The binder covers a patch of the target where a largely hydrophobic face of beta strands meets a short helical stretch, bordered by loops that carry both positive and negative charges. The target is an NAD-dependent epimerase/dehydratase family protein from Streptomyces, and the binder is a nanobody. All structures and binding outcomes here are computed predictions, and none is measured in an experiment.

Target sequence: MPDTHSTATPAIPRRALVTGAAGFIGSHLAQTLAQAGTTVIGVDRRDPTRDQTAAANLAPLHGLPGYLHITADLLNCAIDPLLFDADAIFHLAGIPGVRPSWGPQFSEYVNANILATQRLLDAATRMRVPRLVVASSSSV

Starting nanobody: QVQLVESGGGLVQPGGRLRLSCAASGFTIDYAFMQWYRQSPGTERELVAAILASVDATDYGDSVKGRFTISRDNAKTTVYLEMNSLKPEDTATYYCSADVRRRTYWGRGTQVTVSS

Folding the sequences together gives this model.
Amino acid sequence: MPDTHSTATPAIPRRALVTGAAGFIGSHLAQTLAQAGTTVIGVDRRDPTRDQTAAANLAPLHGLPGYLHITADLLNCAIDPLLFDADAIFHLAGIPGVRPSWGPQFSEYVNANILATQRLLDAATRMRVPRLVVASSSSV
Amino acid sequence: QVQLVESGGGLVQPGGRLRLSCAASGFTIDYAFMQWYRQSPGTERELVAAILASVDATDYGDSVKGRFTISRDNAKTTVYLEMNSLKPEDTATYYCSADVRRRTYWGRGTQVTVSS
């Protein structure tokens, strides 16, 4: 069982939420955390049964101890259950990979990401999550 | 007090079936990250199955996918592992774990032996 005399580094979270987990950065972060012993809940709105890039990114995480993947939209899902006893949030959802065309589609993308982030921050406060890492985008 | 009690292990012939139960007390399982692990002497602990019931998410280790099913009954605060098409390599002590209240809790385990 767990190490009662370990000098293990305390910087590794015990339980983390990774949003954007089906993306390139998110999937690699999730894998690294889980292999280091973190319990990782990954969430991404992209459905790997319908999105081949998401499926490819998630493939190394399949059956990985400590990882559980959830296909859900942060705008519509209950966020508090994802954060129960979480030590950290790595919010990577909304990092643009490919810019959509200009116009109403782009405005919807930006507004959805802002609202999803606001919902996540509100939940993080309610659930007293001590660490939040938010990726900054250099692309619009 | 958080407690996890596994039951349902035993001796079974290859190709047989068993159902393991993990009775939880001291918390509601709706939001807990619940897992089944197994371990044989001298080996590392291996993930068998995981469930987060509040969002209907499950996952399985590669060696058991398609043969084992994790499920739960929130009213009974119990998580189950249905084990079908059992093989000798499934012989192990099976442990239930819960990640709740910022800690990981473990049961004492239940022995499953698959042998002719």

Residues are numbered sequentially along each chain, not by an antibody scheme. Every replacement is in the binder, and each design is built on and compared with the reference, the best design so far.

Binder Phe33, in CDR1, rests against target Thr39, Gly66 and Leu68. Binder Arg102, in CDR3, hydrogen-bonds with target Arg14, Asp85 and Ala86 and forms a salt bridge with Asp87. What is the best estimate: does Phe33Leu with Arg102Val strengthen, weaken or preserve binding?

Result: It weakens binding greatly, by this estimate, and the starting nanobody remains the reference. The design cannot be placed reliably on the target. Losing the aromatic ring, the positive charge or both could be responsible.

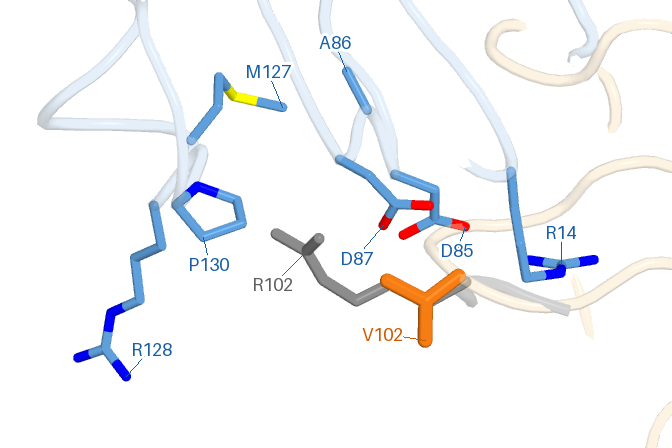
Arg102Val is overlaid on the earlier pose near target Arg14, Asp85, Ala86 and Asp87, with the old side chain gray, the new one orange and target residues blue. Dashes in these pictures mark polar contacts in a single prediction; only those that persist from model to model count as bonds in the text.

Binder Tyr31 lies against target Pro81 and Phe84, while binder Val100 only grazes target Phe84 and Asp85. If Tyr31Gly and Val100Arg are the only differences from the reference, does binding remain the same?

Result: No, predicted binding rises sharply, and this design becomes the reference. The Gly31 backbone hydrogen-bonds to target Arg15, and Arg100 forms a salt bridge with target Asp85. Binder Phe33, Ser54 and Val55 gain contacts with target Ile41, Pro81 and Leu82, respectively. Removing the ring may let the loops settle closer while arginine complements an acidic spot, but the two effects cannot be separated.

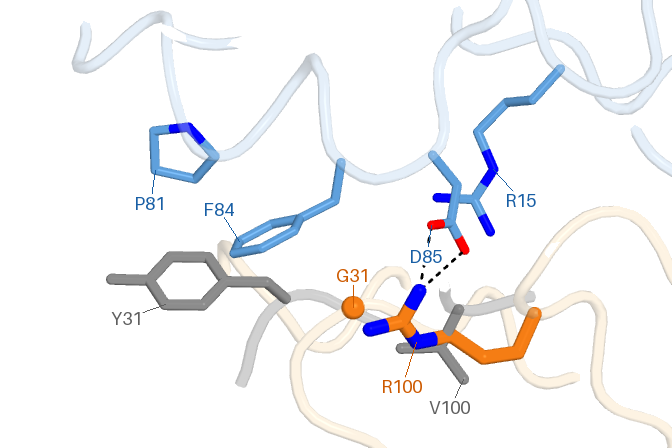
Tyr31Gly and Val100Arg are shown with target Arg15, Pro81, Phe84 and Asp85.

Binder Leu52, in CDR2, meets Ile41 on a target strand. Which better describes the Leu52Ile design: a stronger binder than the reference, or a weaker one?

Result: A weaker one, as modelled. Ile52 keeps target Ile41 and adds Leu68, but binder Phe33 loses target Ile41 and binder Val55 loses target Leu82. Branching closer to the backbone may disturb the neighboring side chains, even though size and hydrophobicity hardly change.

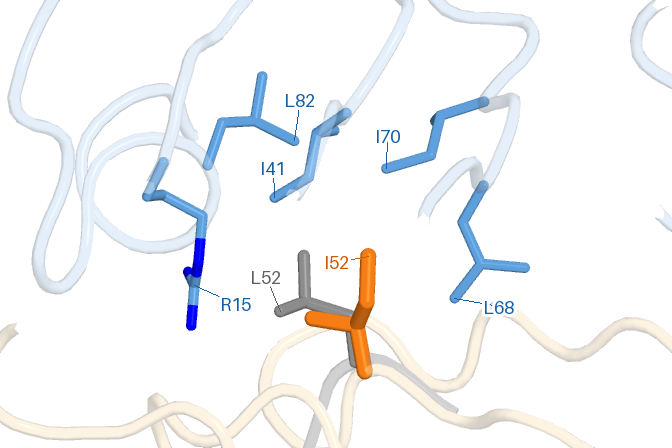
Leu52Ile is shown with target Ile41, Leu68, Ile70 and Leu82.

Binder Ala57 sits against target Ile70, and binder Arg102 contacts target Arg14 and pairs with Asp87. Say we introduce Ala57Arg and Arg102Gly: gain, loss, or no real change in binding?

Result: A large predicted loss, with no dependable bound arrangement. A long, charged arginine may fit poorly beside hydrophobic target Ile70, while glycine gives up the salt bridge and may loosen CDR3. Either could account for the drop.

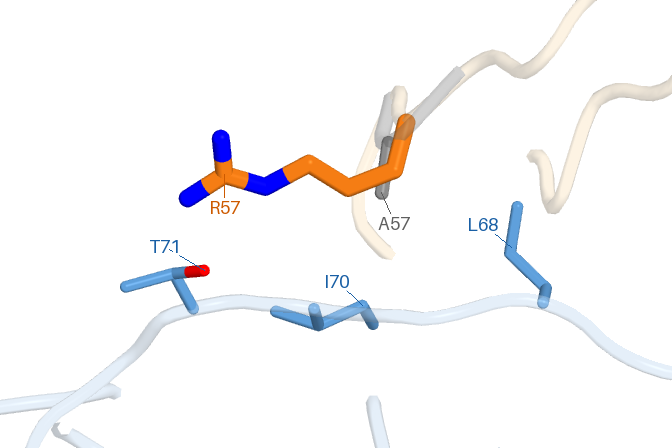
Ala57Arg is shown with target Leu68, Ile70 and Thr71.

Binder Thr104, late in CDR3, hydrogen-bonds to target Arg14. Is it correct to say that the Thr104Trp design outperforms the reference?

Result: No, predicted binding is on par, and the reference keeps threonine. Trp104 loses the hydrogen bond and only brushes target Arg14, Gly37 and Thr39, while binder Leu52 reaches target Leu68. This position probably lies at the rim, where a large ring has room but little to grip.

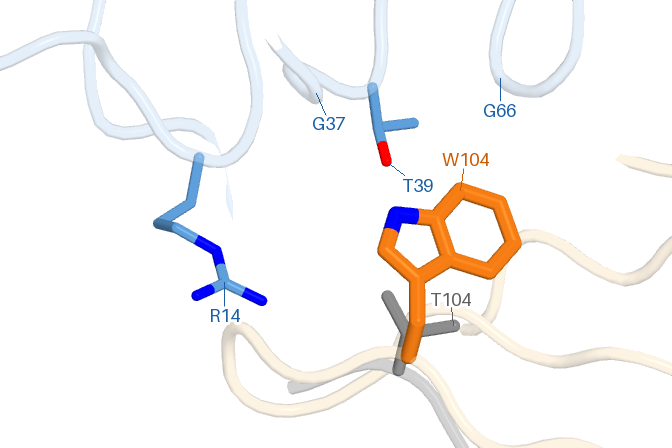
Thr104Trp is shown with target Arg14, Gly37, Thr39 and Gly66.

Binder Leu52 touches target Ile41. Binder Asp99 forms a salt bridge with target Arg14 and hydrogen bonds with Arg15 and Thr39. What happens to binding with Leu52Met and Asp99Ser?

Result: It is predicted to fall steeply, and no convincing complex emerges. Serine cannot supply a negative charge beside the target's arginines, which is a plausible cause, although the more flexible methionine may contribute.

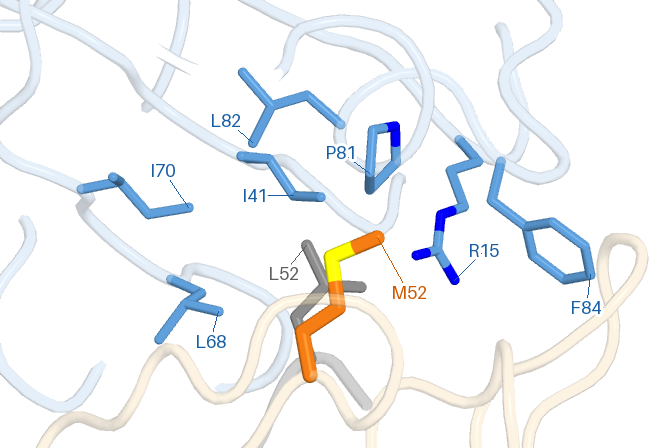
Leu52Met is shown with target Arg15, Ile41, Leu68 and Ile70.

Binder Ser54 hydrogen-bonds to the backbone of target Pro81 and nestles against Pro81 and Phe84, while binder Asp99 engages target Arg14, Arg15 and Thr39. At a best estimate, does Ser54Thr with Asp99Gly strengthen, weaken or preserve binding?

Result: It weakens binding severely, by this estimate, leaving the binder's placement uncertain. Both designs that remove Asp99 fare very badly, which suggests that its carboxylate matters, though neither changes it alone.

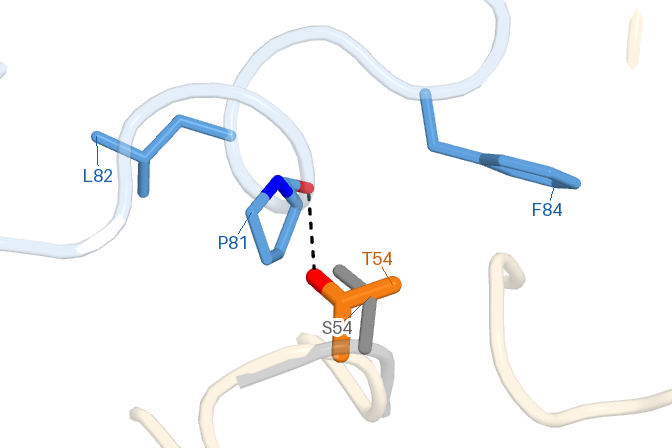
Ser54Thr is shown with target Pro81, Leu82 and Phe84.

Binder Arg101 hydrogen-bonds through its backbone to target Asp85, and binder Ser54 contacts target Pro81 and Phe84. If Ser54Thr and Arg101Lys are the only differences from the reference, does binding remain the same?

Result: No, computed binding decreases. Both new residues keep the old contacts and binder Leu52 gains target Leu68, but binder Gly31 loses its hydrogen bond to target Arg15. One of these conservative replacements, or the pair, may shift the binder enough to affect CDR1.

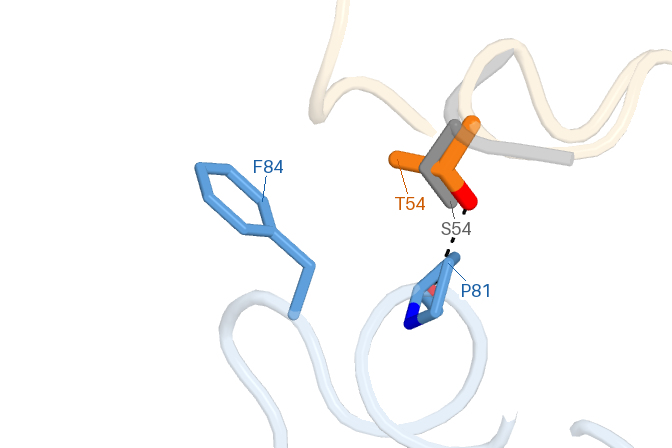
Ser54Thr is shown with target Pro81 and Phe84.

Binder Asp30 lies just within reach of target Phe84, and binder Gly31 makes its backbone hydrogen bond to target Arg15. Do Asp30Ser and Gly31Phe give a stronger binder than the reference, or a weaker one?

Result: A weaker one, in the prediction. Phe31 leans on target Phe84 but loses the bond to Arg15, Ser30 makes no lasting contact, and binder Leu52 picks up target Leu68. Together with the earlier removal of tyrosine, this suggests that glycine suits position 31 better than a ring, although both comparisons involve a second replacement.

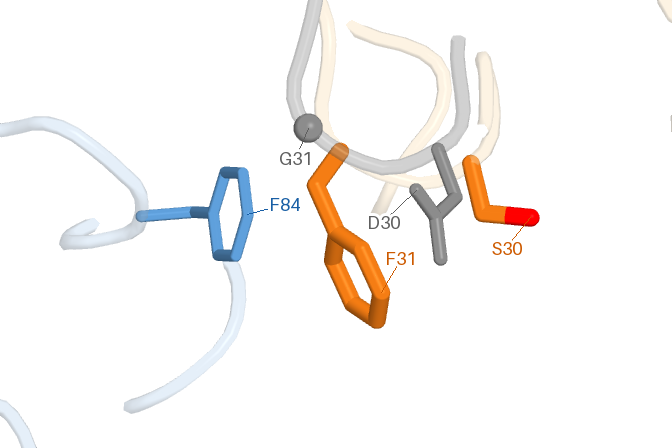
Gly31Phe and Asp30Ser are shown with target Phe84.

Binder Ala50, in CDR2, makes only glancing contact with target Leu68. Say we build in Ala50Val: gain, loss, or no real change in binding?

Result: A predicted gain, and Val50 is carried into the new reference. It lightly touches target Tyr67 as well as Leu68. The larger hydrophobic side chain may fill spare room against this strand, though so small a change in contacts does not fully explain the gain.

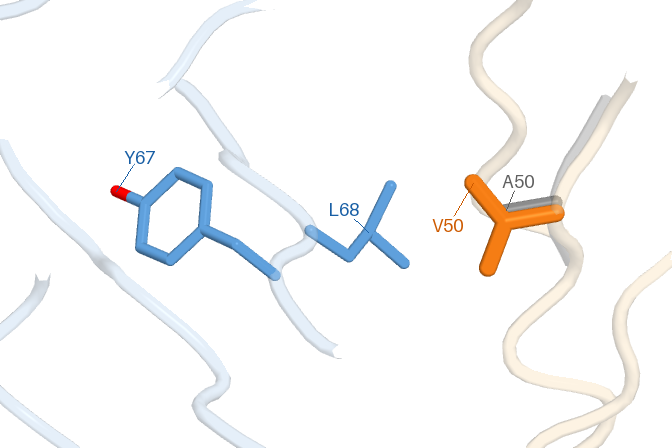
Ala50Val is shown with target Tyr67 and Leu68.

Binder Arg102 lies along target Arg14, hydrogen-bonds to it through the backbone and forms a salt bridge with target Asp87. Is it correct to say that the Arg102Lys design outperforms the reference?

Result: No, the two are on par in modelled binding, so the reference is unchanged. Lys102 keeps its contacts with target Arg14 but loses the salt bridge. That pairing therefore seems dispensable, at least when the side chain stays long and positive.

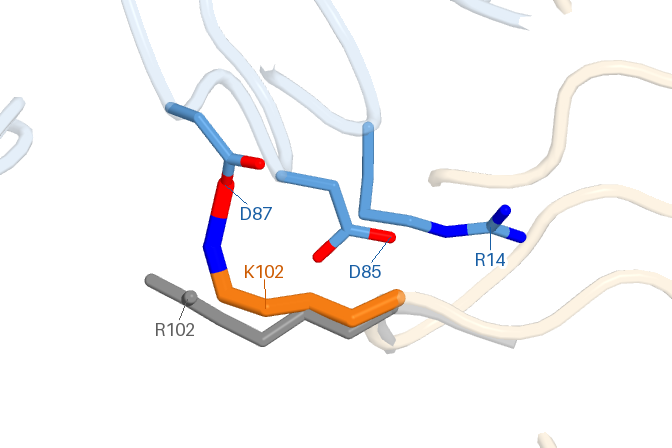
Arg102Lys is shown with target Arg14, Asp85 and Asp87.

Binder Gln35 hydrogen-bonds to the backbone of Gly66 in a target loop. What happens to binding in the Gln35His design?

Result: It is expected to go down. His35 bonds to the backbone of target Pro65 instead. Binder Phe33 trades target Gly66 for Arg15, and binder Asp99 loses a salt bridge it has with Arg15 in the reference. The rigid ring probably cannot reproduce the geometry of the glutamine amide, and nearby contacts suffer.

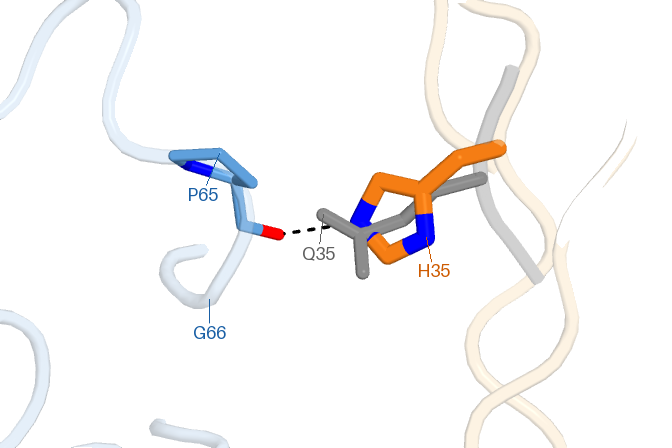
Gln35His is shown with target Pro65 and Gly66.

Binder Asp59 skims target His62 and Leu68, while binder Arg100 forms its salt bridge with target Asp85. What is the best estimate for Asp59Ser with Arg100His: is binding strengthened, weakened or preserved?

Result: Greatly weakened, by this estimate. Ser59 hydrogen-bonds to the target backbone at Leu64, Pro65 and Tyr67, and some new packing appears nearby. However, His100 scarcely reaches target Asp85, and binder Gly31 and Gln35 lose their hydrogen bonds. Histidine is shorter than arginine and mostly uncharged, so the lost salt bridge may be costly, though a shift toward the new Ser59 contacts could also do harm.

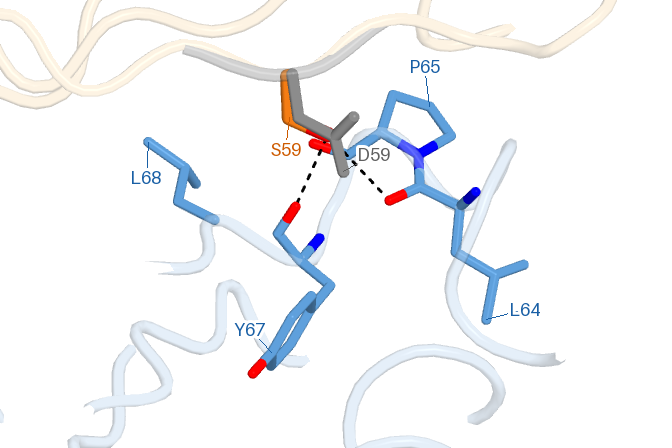
Asp59Ser is shown with target Leu64, Pro65, Tyr67 and Leu68, with the old binder overlaid on the new pose.

In the current reference, binder Thr104 only brushes target Arg14. If Thr104Ile is the only difference, does binding remain the same?

Result: Yes, it is predicted to stay about the same, and the replacement is not kept. Ile104 grazes target Gly37, and binder Arg102 adds contacts with target Ala86 and Asp87. As with tryptophan, the side chain here appears to contribute little.

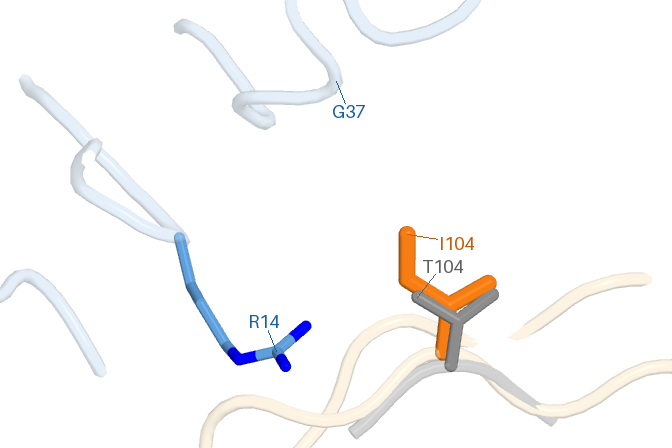
Thr104Ile is shown with target Arg14 and Gly37.

Binder Ala53 has no consistent contact with the target, and the backbone of binder Arg101 bonds to target Asp85. Which better describes the design with Ala53Gly and Arg101Lys: stronger than the reference, or weaker?

Result: Weaker, as computed. Gly53 still has no regular partner and Lys101 keeps the backbone bond, but binder Arg102 no longer lies against target Arg14. These contacts explain little. Both designs containing Arg101Lys lose ground, which casts suspicion on lysine, though glycine may also make CDR2 too flexible.

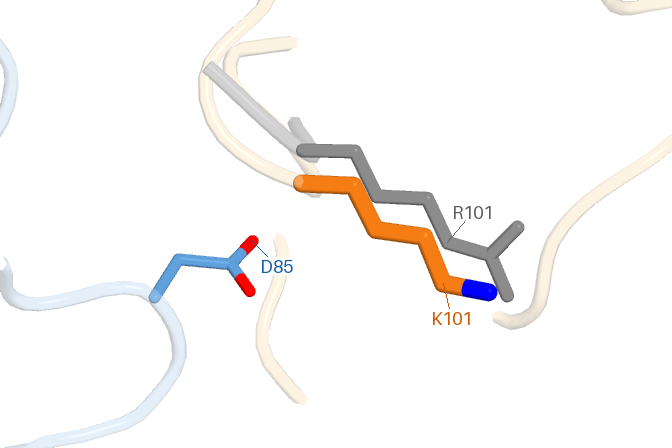
Arg101Lys is shown with target Asp85.

Binder Met34 makes no lasting contact with the target, while binder Arg102 engages target Arg14 and Asp87. Say we combine Met34Val and Arg102Lys: gain, loss, or no real change in binding?

Result: A predicted gain, and both replacements enter the reference. Val34 does not engage the target either, and Lys102 retains only the backbone bond to target Arg14. Since Arg102Lys alone makes little difference, the gain points to Met34Val, by itself or in concert with lysine. The contacts do not explain it, but valine may help brace the segment carrying binder Phe33 and Gln35.

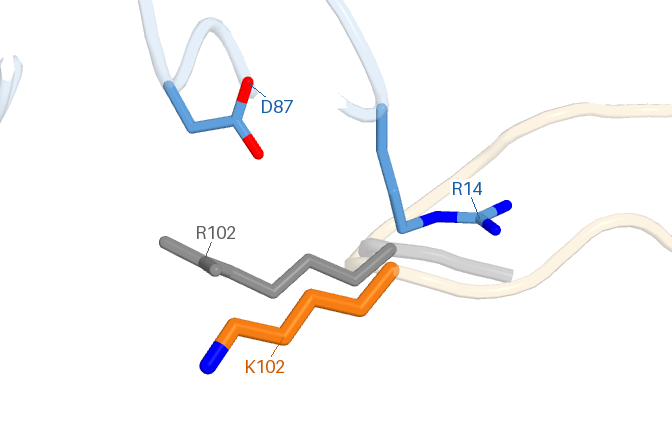
Arg102Lys is shown with target Arg14 and Asp87.

Binder Ala32 lightly touches target Arg15, and binder Phe33 spreads over target Thr39, Ile41, Gly66 and Leu68. What happens to binding with Ala32Gln and Phe33Gln?

Result: It is predicted to drop sharply, and the design has no well-defined position on the target. A flexible, polar glutamine is probably a poor substitute for a ring on this hydrophobic face, and extra bulk at position 32 may add to the problem.

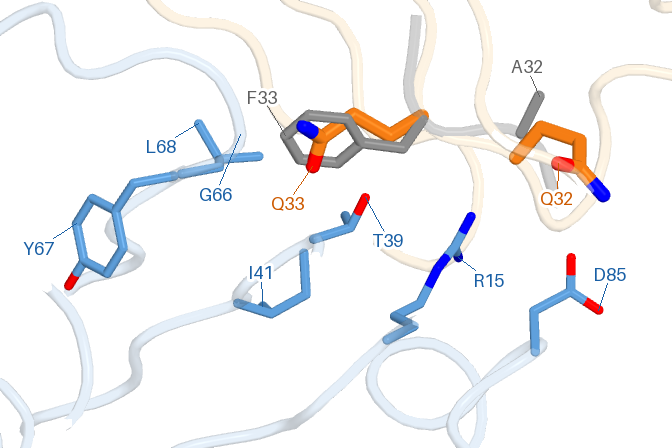
Phe33Gln and Ala32Gln are overlaid on the earlier pose near target Arg15, Thr39, Ile41, Gly66 and Leu68.

The best design overall carries Tyr31Gly, Met34Val, Ala50Val, Val100Arg and Arg102Lys. It is predicted to bind far better than the starting nanobody, and its interface is modelled with confidence.

Final nanobody: QVQLVESGGGLVQPGGRLRLSCAASGFTIDGAFVQWYRQSPGTERELVAVILASVDATDYGDSVKGRFTISRDNAKTTVYLEMNSLKPEDTATYYCSADRRKRTYWGRGTQVTVSS

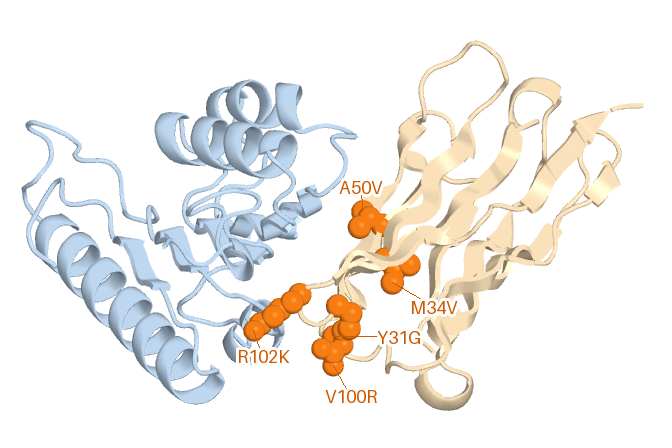
The whole final complex is shown with the target pale blue, the binder pale orange and the side chains that differ from the start as orange spheres.

What does this target want from a binder? On the hydrophobic face around target Ile41, Leu68 and Ile70, the predictions favor closely fitted nonpolar binder residues: aromatic Phe33, Val50, Leu52 and small Ala57. At the charged border, they favor acidic binder Asp99 against target Arg14 and Arg15, and basic binder Arg100 against target Asp85. Hydrogen bonds from binder Gly31, Gln35 and Ser54 and from the CDR3 backbone support these contacts, and Val34 seems to help indirectly. Binder position 102 accepts arginine or lysine, and position 104 accepts threonine, isoleucine or tryptophan.

The predictions argue most directly against isoleucine at binder position 52 and histidine at 35, each tested alone. Paired replacements suggest, less firmly, avoiding a ring at 31, a bulky charged residue at 57, lysine at 101, a short uncharged residue at 102, and the loss of Phe33, Asp99 or Arg100. Overall, they favor keeping the established packing and hydrogen bonds together over gaining new contacts at their expense.